Client: A tryptophan sits on one of the helices of the flagellar protein FliT, and I have a nanobody designed against the surface that includes it.

The target is: MNHAPHLYFAWQQLVEKSQLMLRLATEEQWDELIASEMAYVNAVQEIAHLTEEVDPSTTMQEQLRPMLRLILDNESKVKQLLQIRMDELAKLVGQSSVQKSVLSAYGDQGGFVLAPQDNLF

The starting nanobody is: QVQLVESGGGVVQPGRSLRLSCAASGFTISDYSTGWYRQAPGKQRELVAYIFSKDSITRYADSVKGRFTISRDNSKNTMYLQMNSLKPEDTAVYYCARLDMKEMIRYYWGQGTQVTVSS

Here is the predicted structure of the unmutated complex.
Amino acid sequence: MNHAPHLYFAWQQLVEKSQLMLRLATEEQWDELIASEMAYVNAVQEIAHLTEEVDPSTTMQEQLRPMLRLILDNESKVKQLLQIRMDELAKLVGQSSVQKSVLSAYGDQGGFVLAPQDNLF
Amino acid sequence: QVQLVESGGGVVQPGRSLRLSCAASGFTISDYSTGWYRQAPGKQRELVAYIFSKDSITRYADSVKGRFTISRDNSKNTMYLQMNSLKPEDTAVYYCARLDMKEMIRYYWGQGTQVTVSS
Repeated sequence: MNHAPHLYFAWQQLVEKSQLMLRLATEEQWDELIASEMAYVNAVQEIAHLTEEVDPSTTMQEQLRPMLRLILDNESKVKQLLQIRMDELAKLVGQSSVQKSVLSAYGDQGGFVLAPQDNLF
Repeated sequence: QVQLVESGGGVVQPGRSLRLSCAASGFTISDYSTGWYRQAPGKQRELVAYIFSKDSITRYADSVKGRFTISRDNSKNTMYLQMNSLKPEDTAVYYCARLDMKEMIRYYWGQGTQVTVSS
């Protein structure tokens, strides 16, 4: 059924999606970042599904570990950039009640990328 | 040992509500991202709602936004899913899950609780 090359490809896809999310956050393309989060979540789910069917070998795990570290590092940077953005919006809300709806929309649309404790143990 | 135990499922009429519970043991629920998934017969398991960390950041599938609310009670180490305005399309086995990305990407799943919405 599913084998090591298929799992490795799924991990490569997740790395690419995390790099895209970091680029979007760095370029302050917030709407595009939010739109990309579901694809990222689906890629995480695909890997988890594949791993439940066939456990990777010790050798495969050693190859995947650097990819996981890169993914987690990218997530951490995206979360940091989002926090800076949320702080900027919070300052605007302190000046106007109209801005509260904008801050709420960004907070509600925050995805799995925004969970610092998943990356910090 | 990590355990997740769902409860609160049942058979209800369309438009009614149910509240699912997920009791966690072997870990502190607020230290992890946790959520609810569902699987209808013949379909893949799909995300319903997820809650991140102590900041209570939440995410919902488009199909349940505005009808379902995820929450947790950290003092009881329990996560909840309040399901309002239930539709026949919500019929599925509902699972709570913990995502672990420390060594590998893995989910820990409960055994599931059946929700059936029918007239």

How do they meet?

Consultant: Every structure and every verdict on binding here comes from computation, not from experiment. Numbering runs sequentially along each chain, with no antibody scheme. The tryptophan is target W11, met by M104 and I105 of the binder's CDR3 loop. CDR2 reaches toward target E37, and the framework hydrogen bonds to target Q45 and E52. Each trial edits the best variant so far, which I call the working design.

Client: Trial 1 combines R59→L in CDR2 with I105→W in CDR3. What happens?

Consultant: It is predicted to bind worse, so the start remains the working design. Binder R59 forms a salt bridge with target E37, and I105 nestles among target W11, V44, I47 and A48. Tryptophan may be too bulky there, but the variant cannot be placed reliably, and either edit could be responsible.

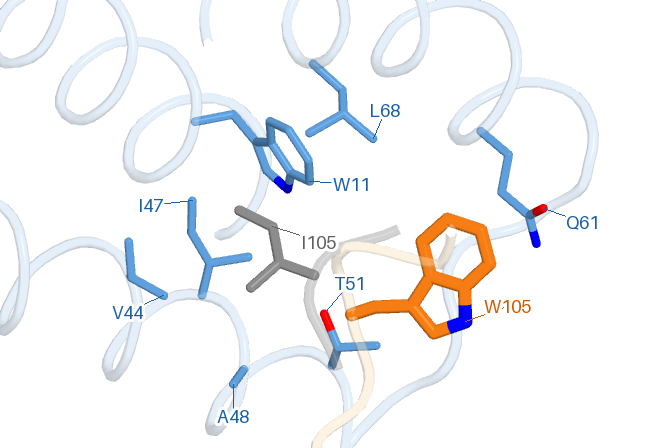
I105→W overlaid on the earlier pose, with the old side chain gray, the new one orange and target residues, including W11, V44 and I47, blue. Dashes in these pictures mark polar contacts in a single prediction; the description keeps to bonds found in a majority of the models.

Client: What about T58→L with R59→S, both in CDR2?

Consultant: The pair is predicted to be neutral and is not kept. Position 58 grazes target G110 either way, while serine gives up the salt bridge to target E37. The binder shifts, its F52 trading target F112 for K79. That salt bridge appears dispensable in this setting.

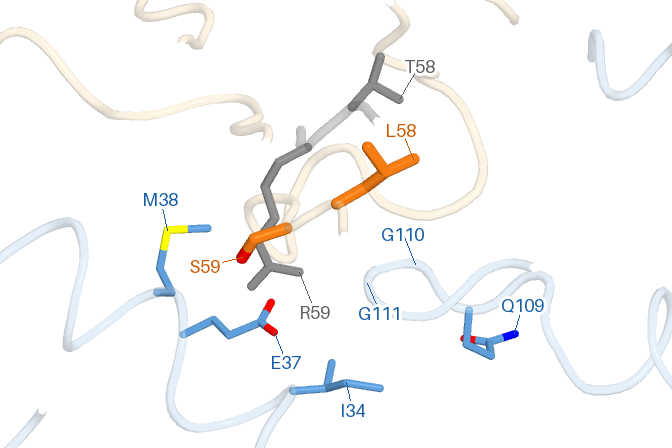
R59→S and T58→L near target E37, M38 and G110.

Client: Trial 3 is K54→L alone, also in CDR2.

Consultant: This variant is predicted to bind better and becomes the working design. Lysine has no consistent partner, whereas leucine rests against target E75 and K79, plausibly on the hydrocarbon stems of those charged side chains. The pose adjusts too: binder Y50 meets target V41, and binder F52 leaves target F112 and gains E37 and Y40.

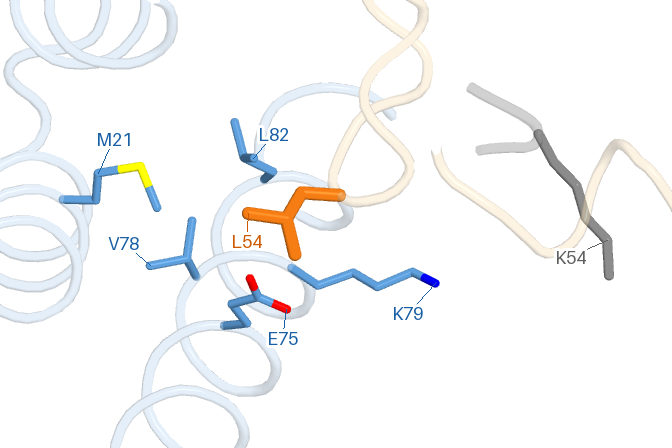
K54→L beside target E75, V78 and K79, with the old binder overlaid on the new pose.

Client: And its neighbor, S53→V?

Consultant: Predicted binding is about the same, so serine stays. The pose moves, but both residues only brush target K79, which seems to leave valine's extra carbons little to do.

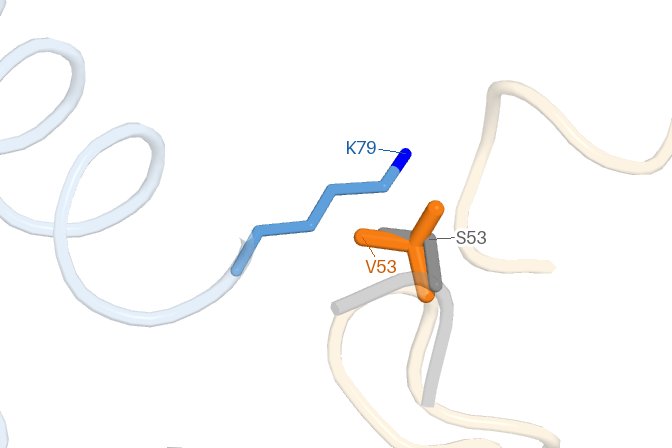
S53→V beside target K79.

Client: How does Y50→R in CDR2 fare?

Consultant: It is predicted to bind far worse and is dropped. The tyrosine lies against target V41, and a charged group is probably a poor substitute for a ring beside that nonpolar residue. The variant's pose is too uncertain to say more.

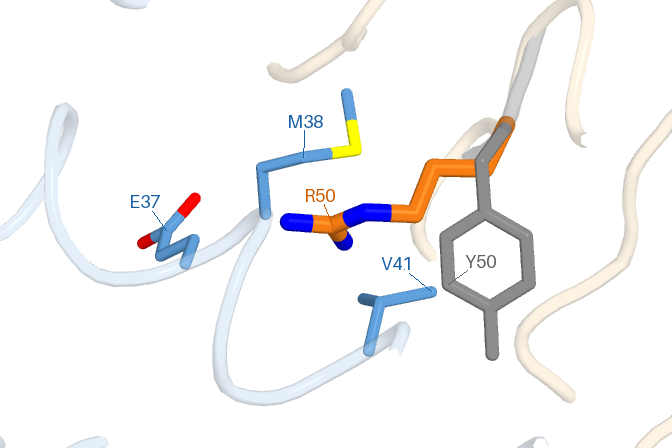
Y50→R overlaid on the earlier pose, near target E37, M38 and V41.

Client: Trial 6 pairs I57→F in CDR2 with M101→I in CDR3.

Consultant: Together they are predicted to be deleterious, and neither is kept. Position 57 loses its faint touch on target I34. Position 101 leaves target L72 and E75 for L114 and P116, and in the shifted pose binder F52 and L54 lose target E37 and E75, respectively. Binder M104 gains target L64, but that may not repay the loosened CDR2 contacts.

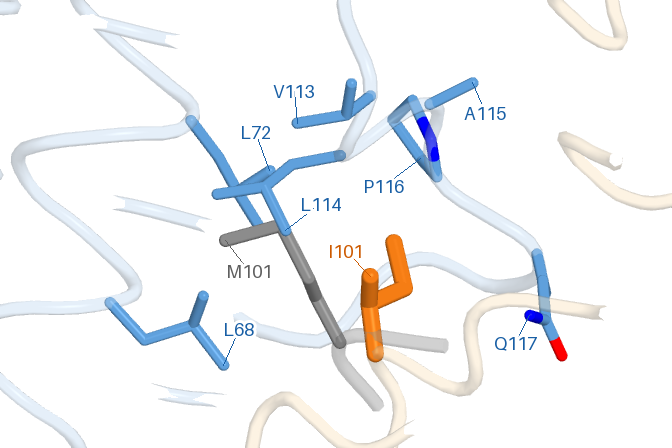
M101→I with target L68, L72, L114 and P116.

Client: What does L99→I do in CDR3?

Consultant: The edit is predicted to be neutral, and leucine remains. Both isomers cover target V44, so that spot seems to accept either shape. A shift lets binder R59 hydrogen bond to target N42, without evident benefit.

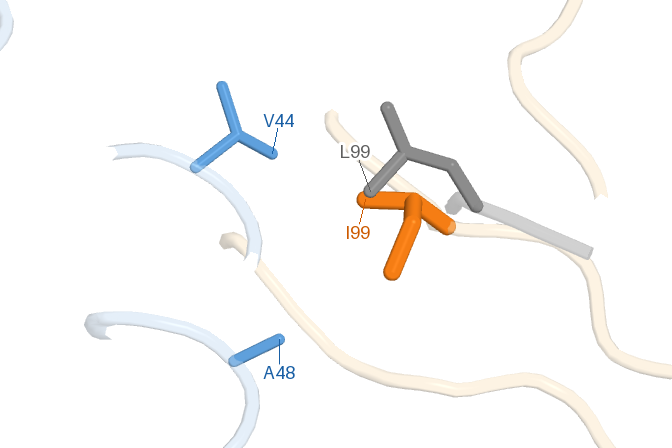
L99→I near target V44 and A48.

Client: Trial 8 returns to CDR2 with S53→G.

Consultant: No real change in binding is predicted, and the working design stands. The light touch on target K79 disappears, and as the pose moves, binder Y50 loses target V41 while F52 loses target E37 and Y40. The contacts do not explain why this costs so little.

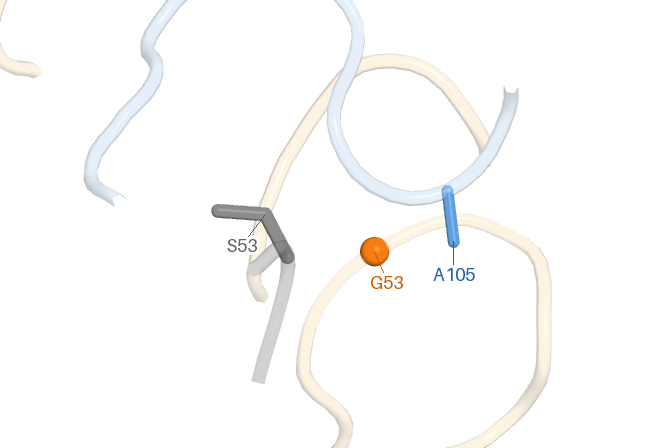
S53→G with target A105, the old binder overlaid on the new pose.

Client: And S53→W together with R106→K in CDR3?

Consultant: That combination is predicted to bind worse and is set aside. Tryptophan reaches target E75, V78 and K79, and binder E103 gains a salt bridge to target R65, but binder L54 loses target E75. Meanwhile, R106 lies along target T51 and pairs with target D55, whereas lysine merely skims target A48. Losing those arginine contacts may outweigh the gains, though the edits are not separated.

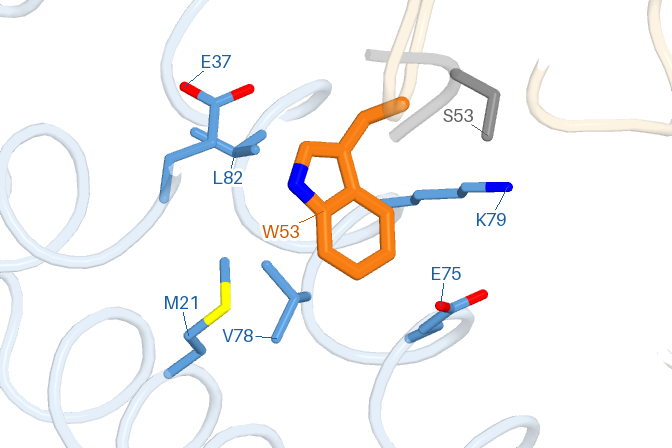
S53→W near target E75, V78 and K79.

Client: Trial 10 changes the binder's CDR2 with D55→S and S56→F.

Consultant: These are predicted to be beneficial, and both enter the working design. Binder D55 touches target L82 but holds its negative charge close to target E37. Serine replaces that likely repulsion with a hydrogen bond to E37. Phenylalanine settles against target G111, where S56 has no regular contact. The pose shifts and binder M101 eases away from target L72 and E75. Either edit, or both, could supply the gain.

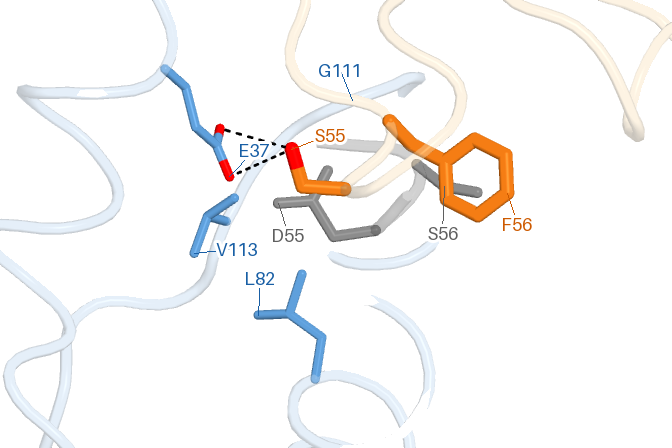
Binder D55→S and S56→F with target E37, L82 and G111.

Client: What comes of T58→Y in CDR2 plus M101→Y in CDR3?

Consultant: The variant is predicted to bind far worse, so it is discarded. Y58 only grazes target D108. Y101 leans on target L72, where methionine lightly touches a patch including target Y40, V44 and L68. The binder moves, and its S55 loses the hydrogen bond to target E37. A rigid ring may fit that patch less readily than flexible methionine, although position 58 could contribute.

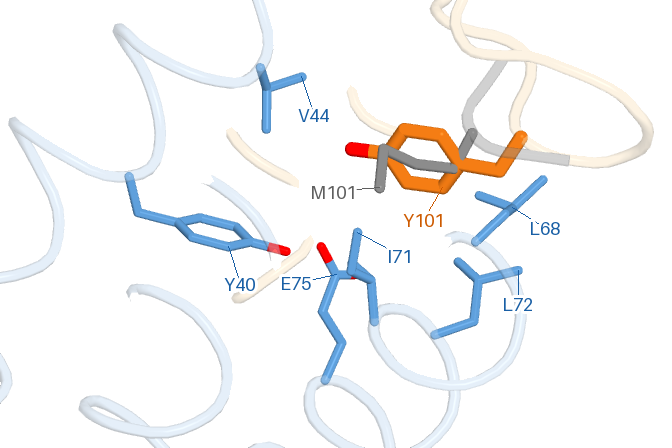
M101→Y among target Y40, L68, I71 and L72.

Client: Trial 12 takes Y50→R again, now with F52→M in the same loop.

Consultant: This pair is predicted to be strongly deleterious and is not adopted. Arginine keeps contact with target V41 and adds hydrogen bonds to N42 and Q45, while the CDR2 backbone bonds to target E37. However, position 52 exchanges target Y40 for M38, and binder M104 leaves target W11. New hydrogen bonds must displace bonds to water, so they may not make up for lost aromatic packing. The result agrees with Y50→R alone.

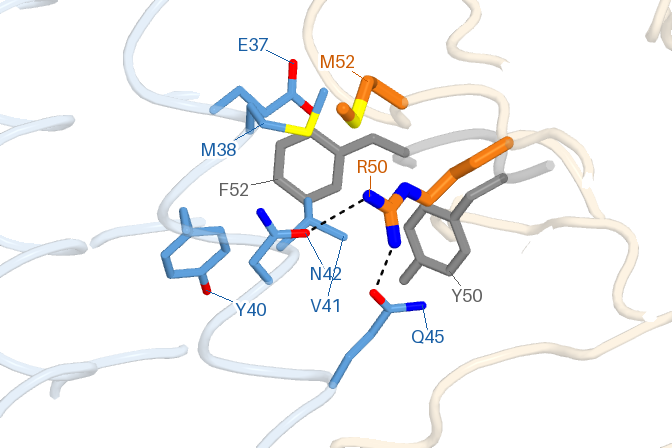
F52→M and Y50→R with target Y40, V41, N42 and Q45.

Client: How about T58→A in CDR2 with R106→K in CDR3?

Consultant: Binding is predicted to be far worse, and the working design is unchanged. Position 58 has no stable target contact before or after. Lysine at 106 loses both the packing on target T51 and the salt bridge to target D55. As in trial 9, this suggests that arginine's reach and broad charged tip matter beyond charge alone, though R106→K is never tested by itself.

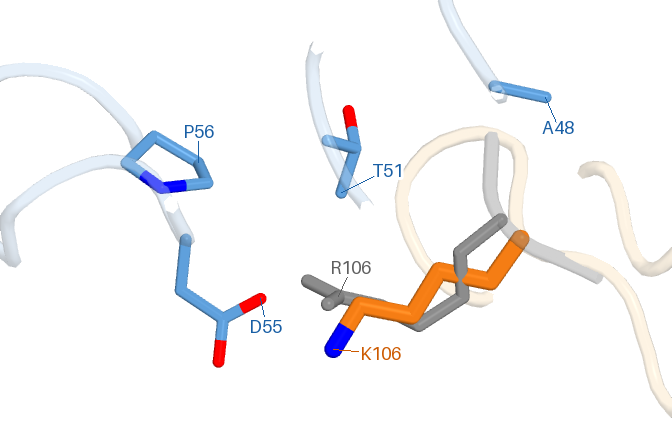
R106→K near target T51 and D55.

Client: Trial 14 is F56→G in CDR2 and M104→L in CDR3.

Consultant: It is predicted to bind much worse, and both edits are left behind. Glycine removes the ring from target G111 and may make the loop floppier. Leucine retains methionine's contacts with target W11, Q61 and L64 but misses R65. Binder Y50 also loses target V41, so the damage could come from either loop.

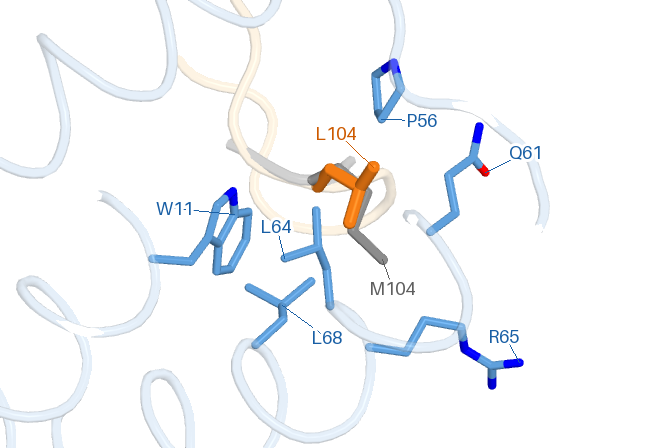
M104→L among target W11, Q61, L64 and R65.

Client: What of L54→F in CDR2 with Y107→A in CDR3?

Consultant: They are predicted to be highly deleterious, so neither carries forward. Phenylalanine keeps leucine's partners and adds target M21 and Y40, but the pose shifts and binder S55 loses its bond to target E37. Alanine scarcely reaches target A48, which tyrosine covers. The cost could reflect crowding at 54, the missing ring at 107, or both.

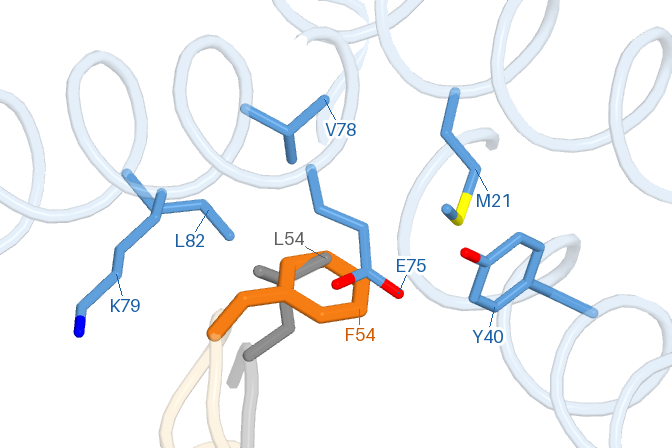
L54→F with target M21, Y40, E75, V78 and K79.

Client: Trial 16 makes F52→I and I57→L, both in CDR2.

Consultant: This one is predicted to bind far worse and is not retained. The phenylalanine spans target E37, Y40 and V41, while isoleucine holds only V41 in a shifted pose. Position 57 makes only glancing contact either way, and binder M101 regains target L72. The lost ring seems the likelier cause, but that is an inference.

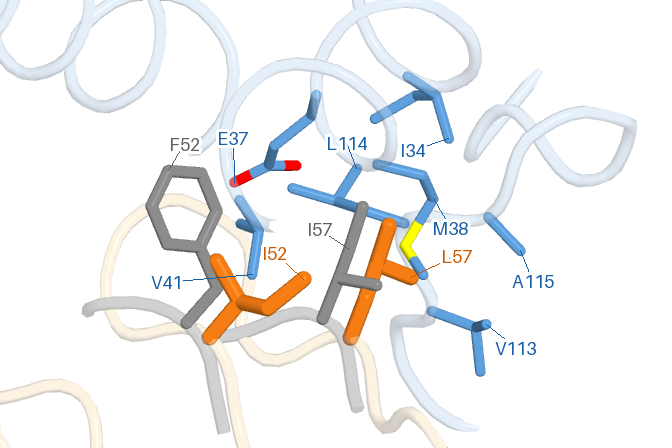
I57→L and F52→I near target I34, E37 and V41.

Client: And S53→V together with L54→V in CDR2?

Consultant: The pair is predicted to bind better and becomes the working design. V53 just brushes target K79, and V54 keeps leucine's contacts with target E75, V78 and K79. Elsewhere, binder F52 gains target M21 and binder M101 gains target L72. Compact, branched side chains may let the loop seat more closely. S53→V is neutral in trial 4, but on a different background, so the credit stays with the pair.

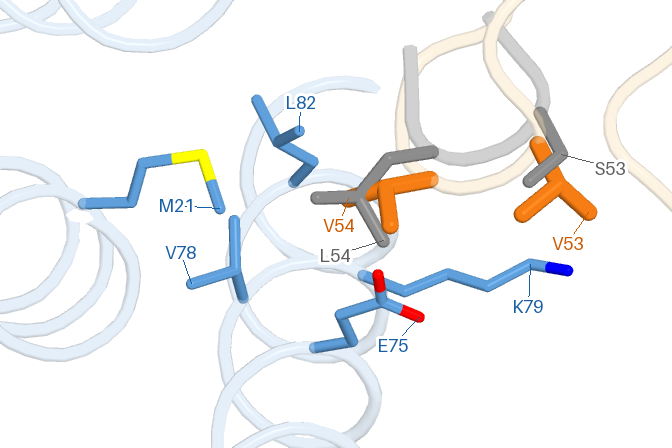
L54→V and S53→V with target M21, E75, V78 and K79.

Client: Which design comes out best overall?

Consultant: The one from trial 17, which is predicted to bind far better than the start and has a confidently modelled interface. It carries S53→V, K54→V by way of leucine, D55→S and S56→F, all in CDR2.

Its sequence is: QVQLVESGGGVVQPGRSLRLSCAASGFTISDYSTGWYRQAPGKQRELVAYIFVVSFITRYADSVKGRFTISRDNSKNTMYLQMNSLKPEDTAVYYCARLDMKEMIRYYWGQGTQVTVSS

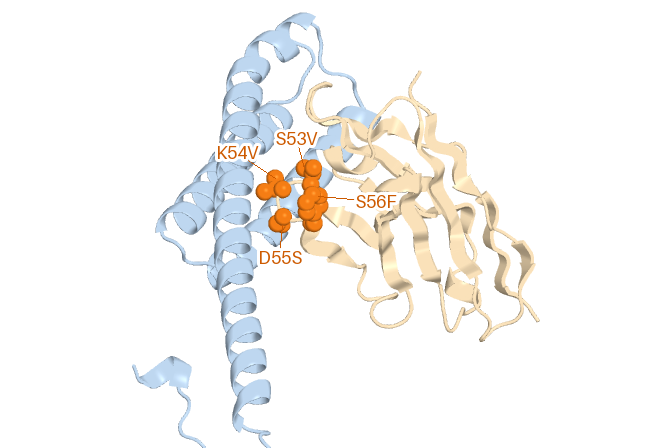
The whole final complex, with the target pale blue, the binder pale orange and side chains that differ from the start as orange spheres.

Client: So what does this target want from a binder?

Consultant: The predictions favor nonpolar packing along its helices, supported by a few polar links. In CDR2, that means aromatic Y50 on target V41 and aromatic F52 across target M21, E37, Y40 and V41. Position 54 suits a modest aliphatic side chain against target E75, V78 and K79. Position 55 suits a small, uncharged hydrogen bond donor for target E37, accompanied by phenylalanine at 56.

In CDR3, the favored design keeps M104 and I105 around target W11, flexible M101 at target L72, Y107 on target A48, and R106 reaching target T51 and D55. Leucine or isoleucine serves at 99. Framework R45 and W109 both engage target E52, although no trial tests them.

The predictions argue against arginine at binder position 50 and, less directly because the edits come in pairs, against an acid beside target E37, lysine at 106, tryptophan at 105, or removing the rings at 52, 56 and 107. Extra bulk or extra hydrogen bonds are not favored when they come at the expense of these established contacts.